Student: Here is the target, a VTC domain-containing protein from Candidatus Roizmanbacteria: MKTEYKYFIPRAISSFILANLKNFIISDPYSGEGGSYRVSSVYLETLNMTSYLDKLNGLSKRLKLRVRWYPSGTHLFNTLELKYKIYDKLVKKRFPVDTNTLKKILLNDHEQTGKDCSDGIQKFILLKKANAMYPFIRIDYIRRAYVGKVDKNVRITFDQDIRCCRYVDFQSLPTIPSLPSRSVIMEIKSHGYFPTWLTYIIKKYGLQRAAISKYVSSVQRLAYNSSLLIK

And here is the starting 82-residue minibinder: MEKEEIKKLKKVVEELEKFIKENKEEMKKSKDPNLAYLAEFILDIAKEYFEDAKKEGDEEKAKEYAKEITEYLEALKELLKE

Structure prediction before any mutation:
């Protein structure tokens, strides 16, 4: 049984949680040195806003495509990411991709990528084309990732400073806060039940699960910002 | 040398692959334009599961994988009917 719980918490609370967890967790070994790193993502979307509306309406069948890279020099590779939800099942695939191929996909320049790309990348491109998806918004945030020291099937992330913009080009950095700047999205992924040290912390700080989506929040923030800027 | 749960997992992966091959053209004509691509991704996952369980000879993992793949196969069958 795999579980994924999200919590929307103040930054100060995340600091207290980390201090209480220090003897039970270690930094994610795949994240590199330094403890925190920037995550950059471009979400693909249809002209009819299908991915947004399906998520907002809680539909049991929905597709999400995104492109992700790590500007901070981590050991993490660039990926093309697919999530397809079918009722209570989630099909997830990630395809490693070099920077040049990633940039071509973001420019909708697919003519030469199929010949030199893995089968998974080609299928991702075909799926993108079949749905007429285009690079829609960029979302960047700072992530701190941890795994259980003994309970290695437990992964905890803290995502802060979440910013978004309409996608223009690869170099344009997002500046619009997707969520209040002092807030953190804490995510816990576990295979099986939570260990007691984790359940204790959740209870101690009265943490309540949140149905929060960085993508949905970002789209809504951009729509609000555009309305203000129209004036 | 294959253990019993590894052999069962192999058979489930083969059943999935056969279903996908036999229904490939119908999946392309489905109301769900993503069905054929989804089927290919599920098959890739199933093959990765088999190699992972085989590498360690892990019968409990193989049993869990076989259950998950069977559930994916049933989901594909339901989607194809739509």
């Amino acid at each position: 049984m795999k579980t994924e719980y999200k919590y929307f918490i103040p930054r100060a609370i995340s600091s207290f949680i980390l201090a209480n967890l220090k003897n039970f967790i270690i930094s994610d070994p795949y994240s590199g040195e330094g403890g925190s790193y920037r995550v950059s993502s471009v979400y693909l979307e249809t002209l009819n806003m299908t991915s947004y509306l399906d998520k907002l309406n809680g539909l049991s069948k929905r597709l999400k495509l995104r492109v992700r890279w790590y500007p901070s020099g981590t050991h993490l590779f660039n990926t093309l990411e697919l999530k397809y939800k079918i009722y209570d099942k989630l099909v997830k695939k990630r395809f490693p991709v070099d920077t040049n191929t990633l940039k071509k996909i973001l420019l909708n320049d697919h003519e030469q990528t199929g010949k030199d790309c893995s089968d998974g990348i080609q299928k991702f491109i075909l799926l993108k084309k079949a749905n007429a998806m285009y690079p829609f918004i960029r979302i960047d945030y700072i992530r701190r990732a941890y795994v259980g020291k003994v309970d290695k099937n437990v992964r905890i992330t803290f995502d802060q400073d979440i910013r978004c913009c309409r996608y223009v080009d690869f170099q344009s950095l997002p500046t619009i806060p997707s969520l209040p700047s002092r807030s953190v999205i804490m995510e816990i992924k576990s295979h099986g039940y939570f260990p007691t040290w984790l359940t204790y912390i959740i209870k101690k700080y009265g943490l309540q699960r949140a149905a929060i989506s960085k993508y949905v929040s970002s789209v809504q923030r951009l729509a609000y910002n555009s309305s203000l800027l129209i004036k | 040398m294959e253990k019993e749960e590894i052999k069962k997992l192999k058979k489930v992966v083969e059943e999935l692959e056969k279903f996908i091959k036999e229904n490939k053209e119908e999946m392309k004509k489905s109301k769900d334009p993503n069905l054929a691509y989804l089927a290919e991704f599920i098959l890739d996952i199933a093959k990765e599961y088999f190699e992972d369980a085989k590498k360690e000879g892990d019968e409990e993992k193989a049993k869990e994988y076989a259950k998950e793949i069977t559930e994916y196969l049933e989901a594909l069958k339901e989607l194809l009917k739509e």

Where do they meet?

Tutor: The binder's helices 2 and 3 lie against target strands bearing Leu82, Tyr84, Ile86, Val91 and Phe95, a loop bearing Tyr87, and a helical stretch from Lys123 to Asn131. Target Lys61, Lys89 and Lys93 add positive charge. Every structure here, and every verdict on binding, is computed rather than measured.

Student: In the first trial, how do Y37R and D44L affect recognition of the target?

Tutor: Predicted recognition suffers badly, and no reliable pose emerges. In helix 2, Tyr37 rests on target Leu126, Leu127 and Ala130, while Asp44 pairs with target Lys123. Putting charge on a greasy patch and removing a salt bridge could both hurt. The start remains the baseline, our best design so far.

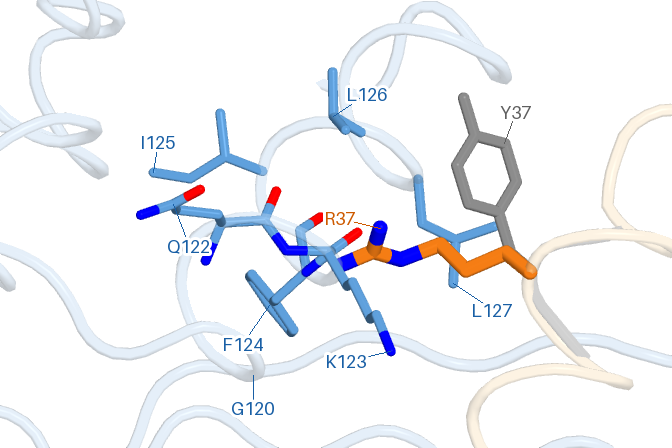
Y37R overlaid on the earlier pose near target Lys123, Leu126 and Leu127, with the old side chain gray, the new orange and the target blue. The close-ups each come from a single predicted structure, whose polar contacts are dashed; a bond that most other predictions lack is treated as absent in the text.

Student: So if I introduce E48P and E71I, does predicted binding go down?

Tutor: Yes, it is predicted to drop, leaving the placement uncertain. Glu48 in helix 2 and Glu71 in helix 3 form salt bridges with target Lys93 and Lys89, respectively. Neither replacement can, and proline may also distort the helix.

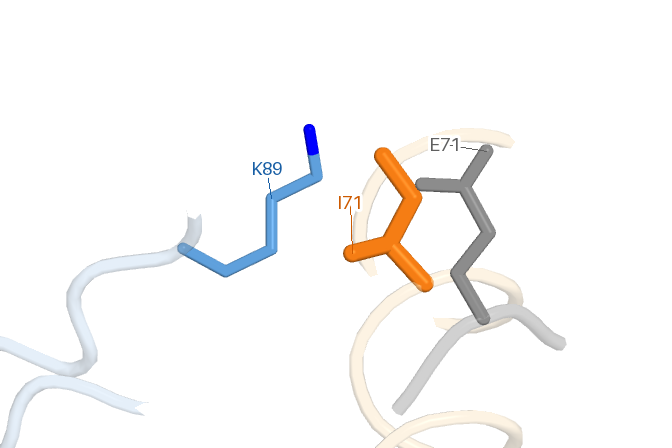
E71I beside target Lys89.

Student: Is the P33A, F41E, E64D variant predicted to be a stronger binder than the baseline?

Tutor: No, weaker in the model, with no dependable pose. Pro33 and Glu64 only graze the target, but Phe41, in helix 2, nestles among target Leu82, Lys93, Phe95 and Lys123. Swapping that ring for a charge is the likeliest culprit, though it is not isolated.

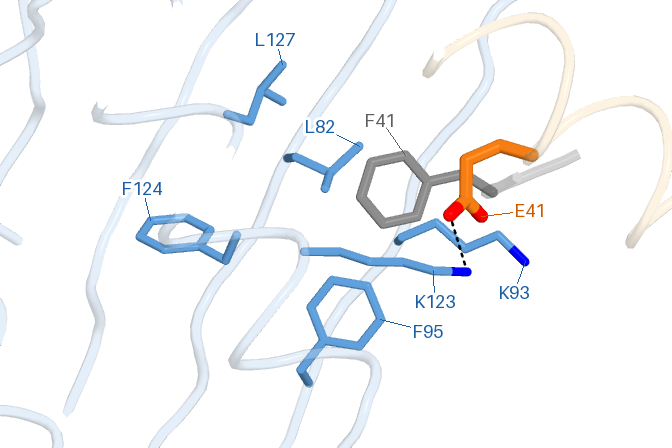
F41E among target Leu82, Lys93, Phe95 and Lys123.

Student: Do D32Y and Y37F represent an improvement?

Tutor: No, a large predicted regression. Asp32, in a binder loop, hydrogen-bonds to target Tyr84, and a bulky ring may not fit there. Phe37 merely lacks a hydroxyl, but without a credible pose, blame is hard to assign.

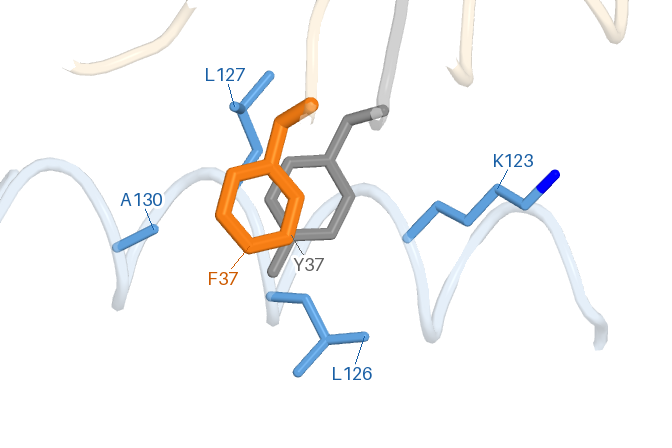
Y37F near target Leu126, Leu127 and Ala130.

Student: Would I45Y, E48Q and A75R be expected to raise or lower binding?

Tutor: They are predicted to lower it sharply, and the binder finds no settled position. Ile45 and Glu48 both meet target Lys93, and Ala75 in helix 3 brushes target Ile86. Larger residues may crowd the interface, while glutamine gives up the salt bridge.

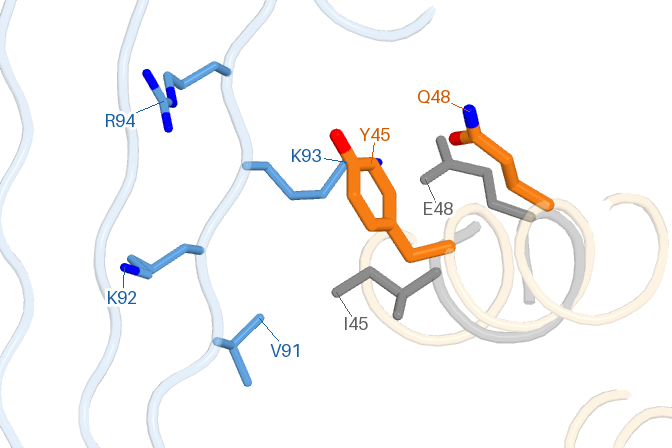
I45Y and E48Q overlaid on the earlier pose near target Val91 and Lys93.

Student: What do Y37I, I69V and L79A do to recognition?

Tutor: Predicted recognition improves greatly, making this the new baseline. Ile37 keeps target Leu126 and Leu127 and trades Ala130 for Lys123. In helix 3, Leu79 leaned on target Lys61 and Ile86; Ala79 instead meets Tyr87, adding a backbone hydrogen bond. Position 69 makes no lasting contact, but binder Glu68 gains a salt bridge to target Lys89. Smaller side chains may let the helices seat better.

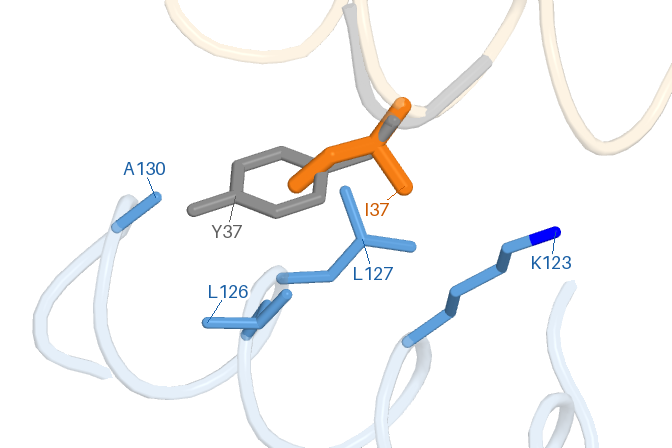
Y37I against target Lys123, Leu126, Leu127 and Ala130.

Student: If I add P33K and E78K, does modelled binding go down?

Tutor: No, it goes up in the prediction, and both join the baseline. Lys33 lies against target Asn131, which the loop's proline only skimmed. Lys78 in helix 3 touches target Tyr87, as glutamate did. The fuller loop contact may help, but the two effects are not separated.

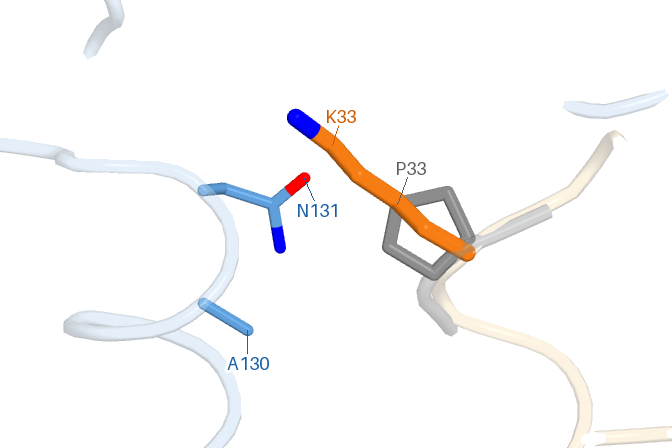
P33K beside target Ala130 and Asn131.

Student: Is the D32E, E64R, E71K variant stronger?

Tutor: No, it is modelled as far weaker. The longer Glu32 touches target Tyr84 but loses the hydrogen bond. Arg64, in helix 3, lets go of target Met1, and Lys71 replaces the salt bridge to target Lys89 with a probably repulsive pairing.

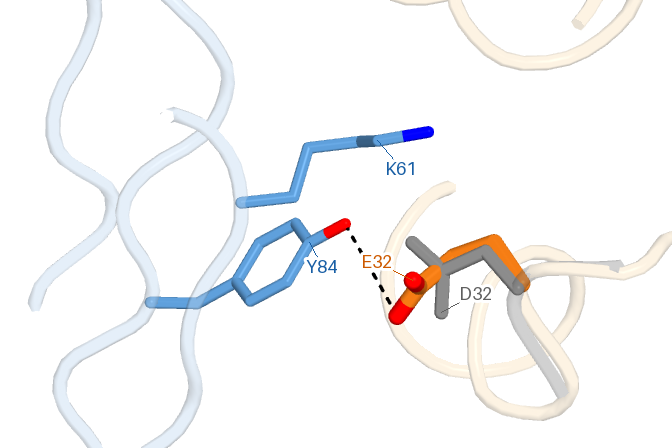
D32E near target Lys61 and Tyr84.

Student: Do D32Y, D44E and E68N improve predicted binding?

Tutor: No, the computed regression is large, with no trustworthy pose. Asp32's hydrogen bond to target Tyr84 is again at stake, Asn68 cannot form a salt bridge with target Lys89, and Glu44 retains a negative charge that sat near target Asp119.

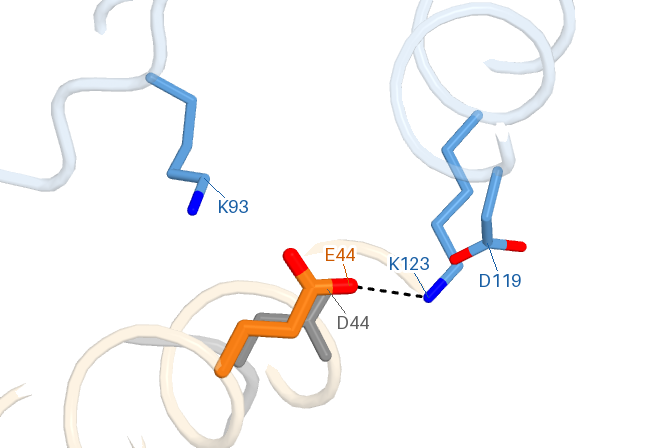
D44E near target Lys93, Asp119 and Lys123.

Student: Would E64D with Y72L be expected to raise or lower binding?

Tutor: Neither; predicted binding is about the same, so the baseline stays. Asp64 nearly slips off target Met1. Leu72 in helix 3 still packs against target Lys89, but loses tyrosine's hydrogen bond to the target Leu90 backbone, which therefore seems dispensable here.

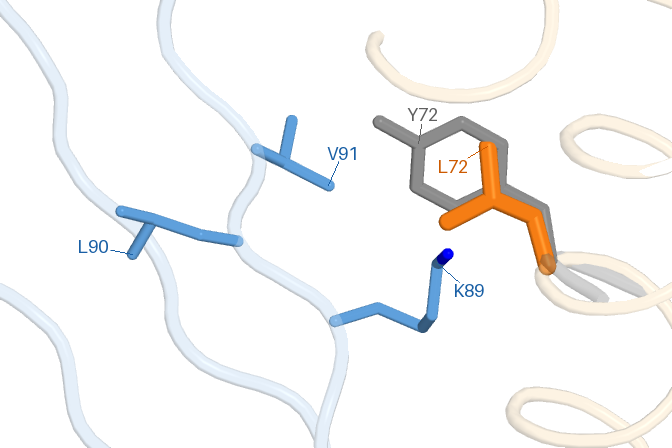
Y72L beside target Lys89, Leu90 and Val91.

Student: How do L35V and A79P affect recognition?

Tutor: It suffers severely in the prediction. Val35 in helix 2 loses a faint contact with target Ile86. Pro79 still touches target Tyr87, but the backbone hydrogen bond disappears, perhaps because proline disturbs the end of helix 3.

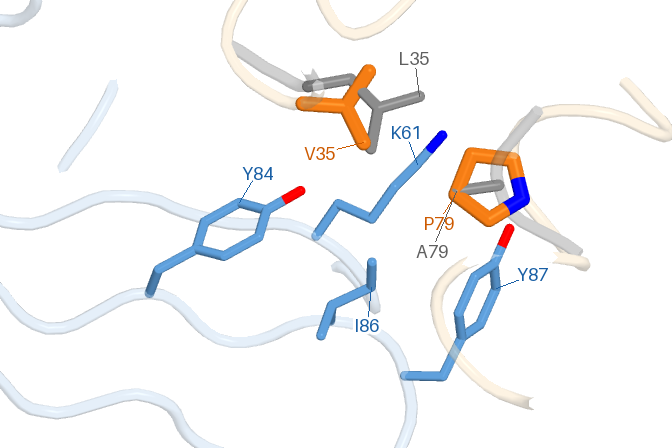
A79P and L35V near target Lys61, Tyr84, Ile86 and Tyr87.

Student: With L35A and F41Q, does computed binding go down?

Tutor: Yes, predicted binding drops. Position 35 stays marginal, while Gln41 keeps target Lys93 but loses Leu82, Phe95 and Lys123. Binder Ala79 also loses its hydrogen bond. A polar side chain probably fills the pocket less well than the ring.

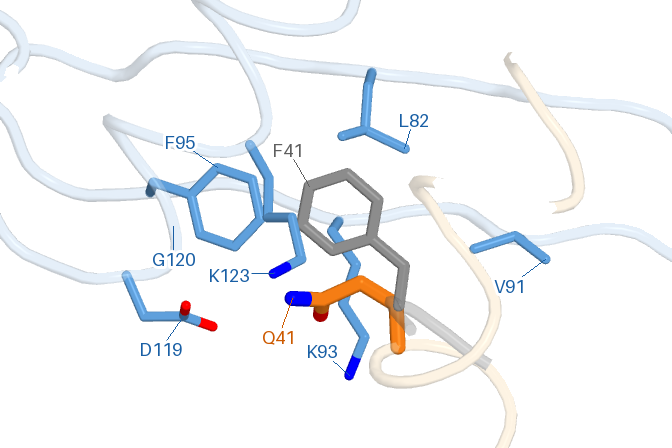
F41Q near target Leu82, Lys93, Phe95 and Lys123.

Student: Is the Y72H, E82M variant stronger?

Tutor: No, much weaker by prediction, and its pose is unresolved. The binder's terminal Glu82 pairs with target Lys61 and hydrogen-bonds to Tyr87; methionine's side chain cannot replace that chemistry. The polar His72 may also suit target Lys89 less than tyrosine or leucine does.

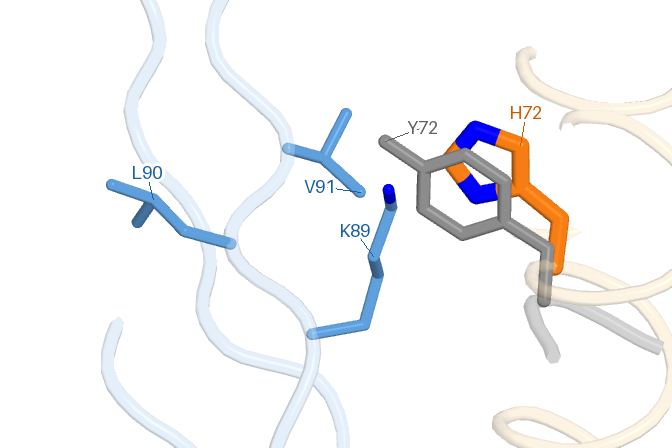
Y72H near target Lys89, Leu90 and Val91.

Student: Do A79S and E82D represent an improvement?

Tutor: No; predicted binding is neither better nor worse, and the baseline stands. Ser79 preserves the contacts with target Tyr87 and adds a hydrogen bond to target Lys61. The shorter Asp82 still hydrogen-bonds to Tyr87 but loses its Lys61 salt bridge. Gain and loss may cancel.

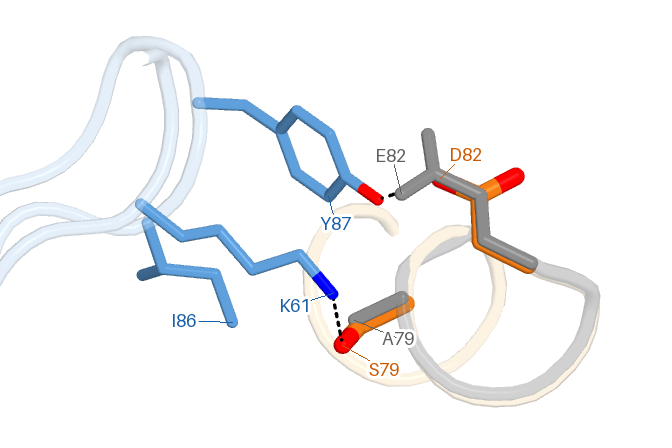
A79S and E82D beside target Lys61, Ile86 and Tyr87.

Student: Would restoring the original residues, with I37Y and A79L, be expected to raise or lower binding?

Tutor: Lower it, the prediction says. Tyr37 shifts from target Lys123 back to Ala130, Leu79 forfeits the backbone bond to target Tyr87, and binder Glu68 loses its salt bridge. Since Val69 stays, this supports the Ile37 and Ala79 pair, without ranking the two.

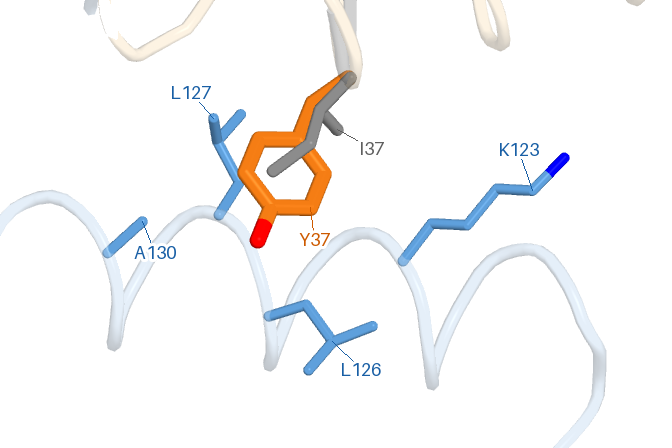
I37Y against target Lys123, Leu126, Leu127 and Ala130.

Student: What about F41D and K78M?

Tutor: Modelled recognition suffers. Met78 keeps the contact with target Tyr87. Asp41 gains a hydrogen bond to target Tyr84 and a salt bridge to Lys123, but abandons Leu82 and Phe95. Those polar bonds apparently do not repay the lost hydrophobic packing.

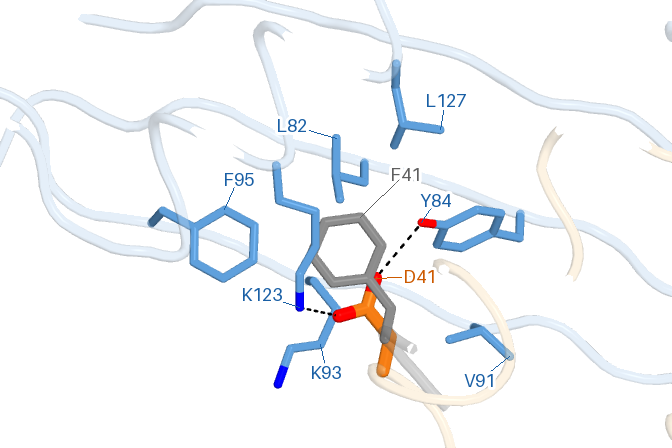
F41D among target Leu82, Tyr84, Lys93, Phe95 and Lys123.

Student: If I introduce I42V and L76H, is binding expected to go down?

Tutor: Yes, steeply, according to the prediction. Val42 in helix 2 still touches target Val91, and His76 in helix 3 presses on target Ile86, which leucine only grazed. Binder Asp32, Phe41 and Glu68 all lose contacts, so a polar ring beside Ile86 may be unsettling the wider fit.

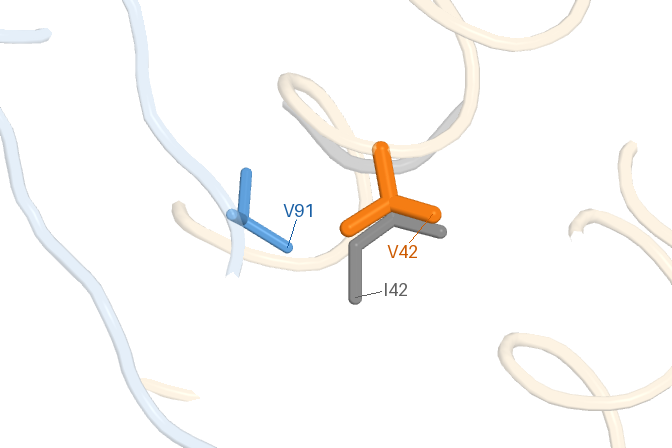
I42V beside target Val91.

Student: Is the L38I, E64D variant stronger?

Tutor: Yes, it is predicted to be stronger, and it becomes the baseline. Ile38 in helix 2 packs against target Tyr84 as leucine did, binder Asn34 now joins it there, and Asp64 releases target Met1. E64D brought no gain alongside Y72L, which hints at Ile38, but the contacts do not fully explain the result.

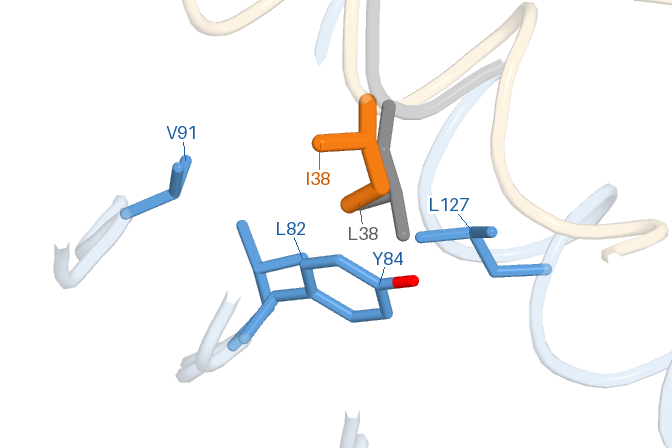
L38I near target Leu82, Tyr84, Val91 and Leu127.

Student: Which design is best overall?

Tutor: That one, which carries P33K, Y37I, L38I, E64D, I69V, E78K and L79A. It has a confidently modelled interface and is predicted to bind far better than the start: MEKEEIKKLKKVVEELEKFIKENKEEMKKSKDKNLAIIAEFILDIAKEYFEDAKKEGDEEKAKDYAKEVTEYLEALKKALKE

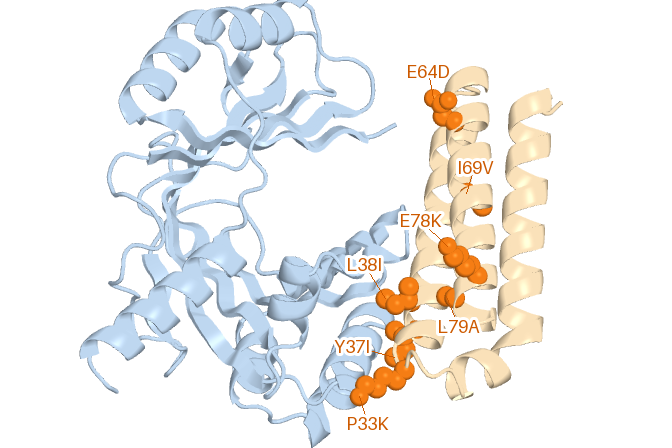
The final complex, with the target pale blue, the binder pale orange and the mutated side chains as orange spheres.

Student: So what does this target want from a binder?

Tutor: The predictions favor a hydrophobic face on helix 2: Phe41 against target Leu82 and Phe95, Ile37 against Leu126 and Leu127, Ile38 against Tyr84, and Ile42 and Ile45 over Val91. On helix 3, they favor alanine or serine at 79, whose backbone can bond to target Tyr87, and tyrosine or leucine at 72.

Around that core, they favor acidic side chains facing the target's lysines: Glu48 for Lys93, Glu68 and Glu71 for Lys89, and Asp32 and Glu82 for Lys61. Asp32 also hydrogen-bonds to target Tyr84, and Lys33 reaches target Asn131.

They argue against polar residues at 41, longer residues at 32, proline in the contacting helices, positive charge facing target Lys89, and bulky polar groups near target Ile86. Because the mutations came in groups, each of these preferences is an inference.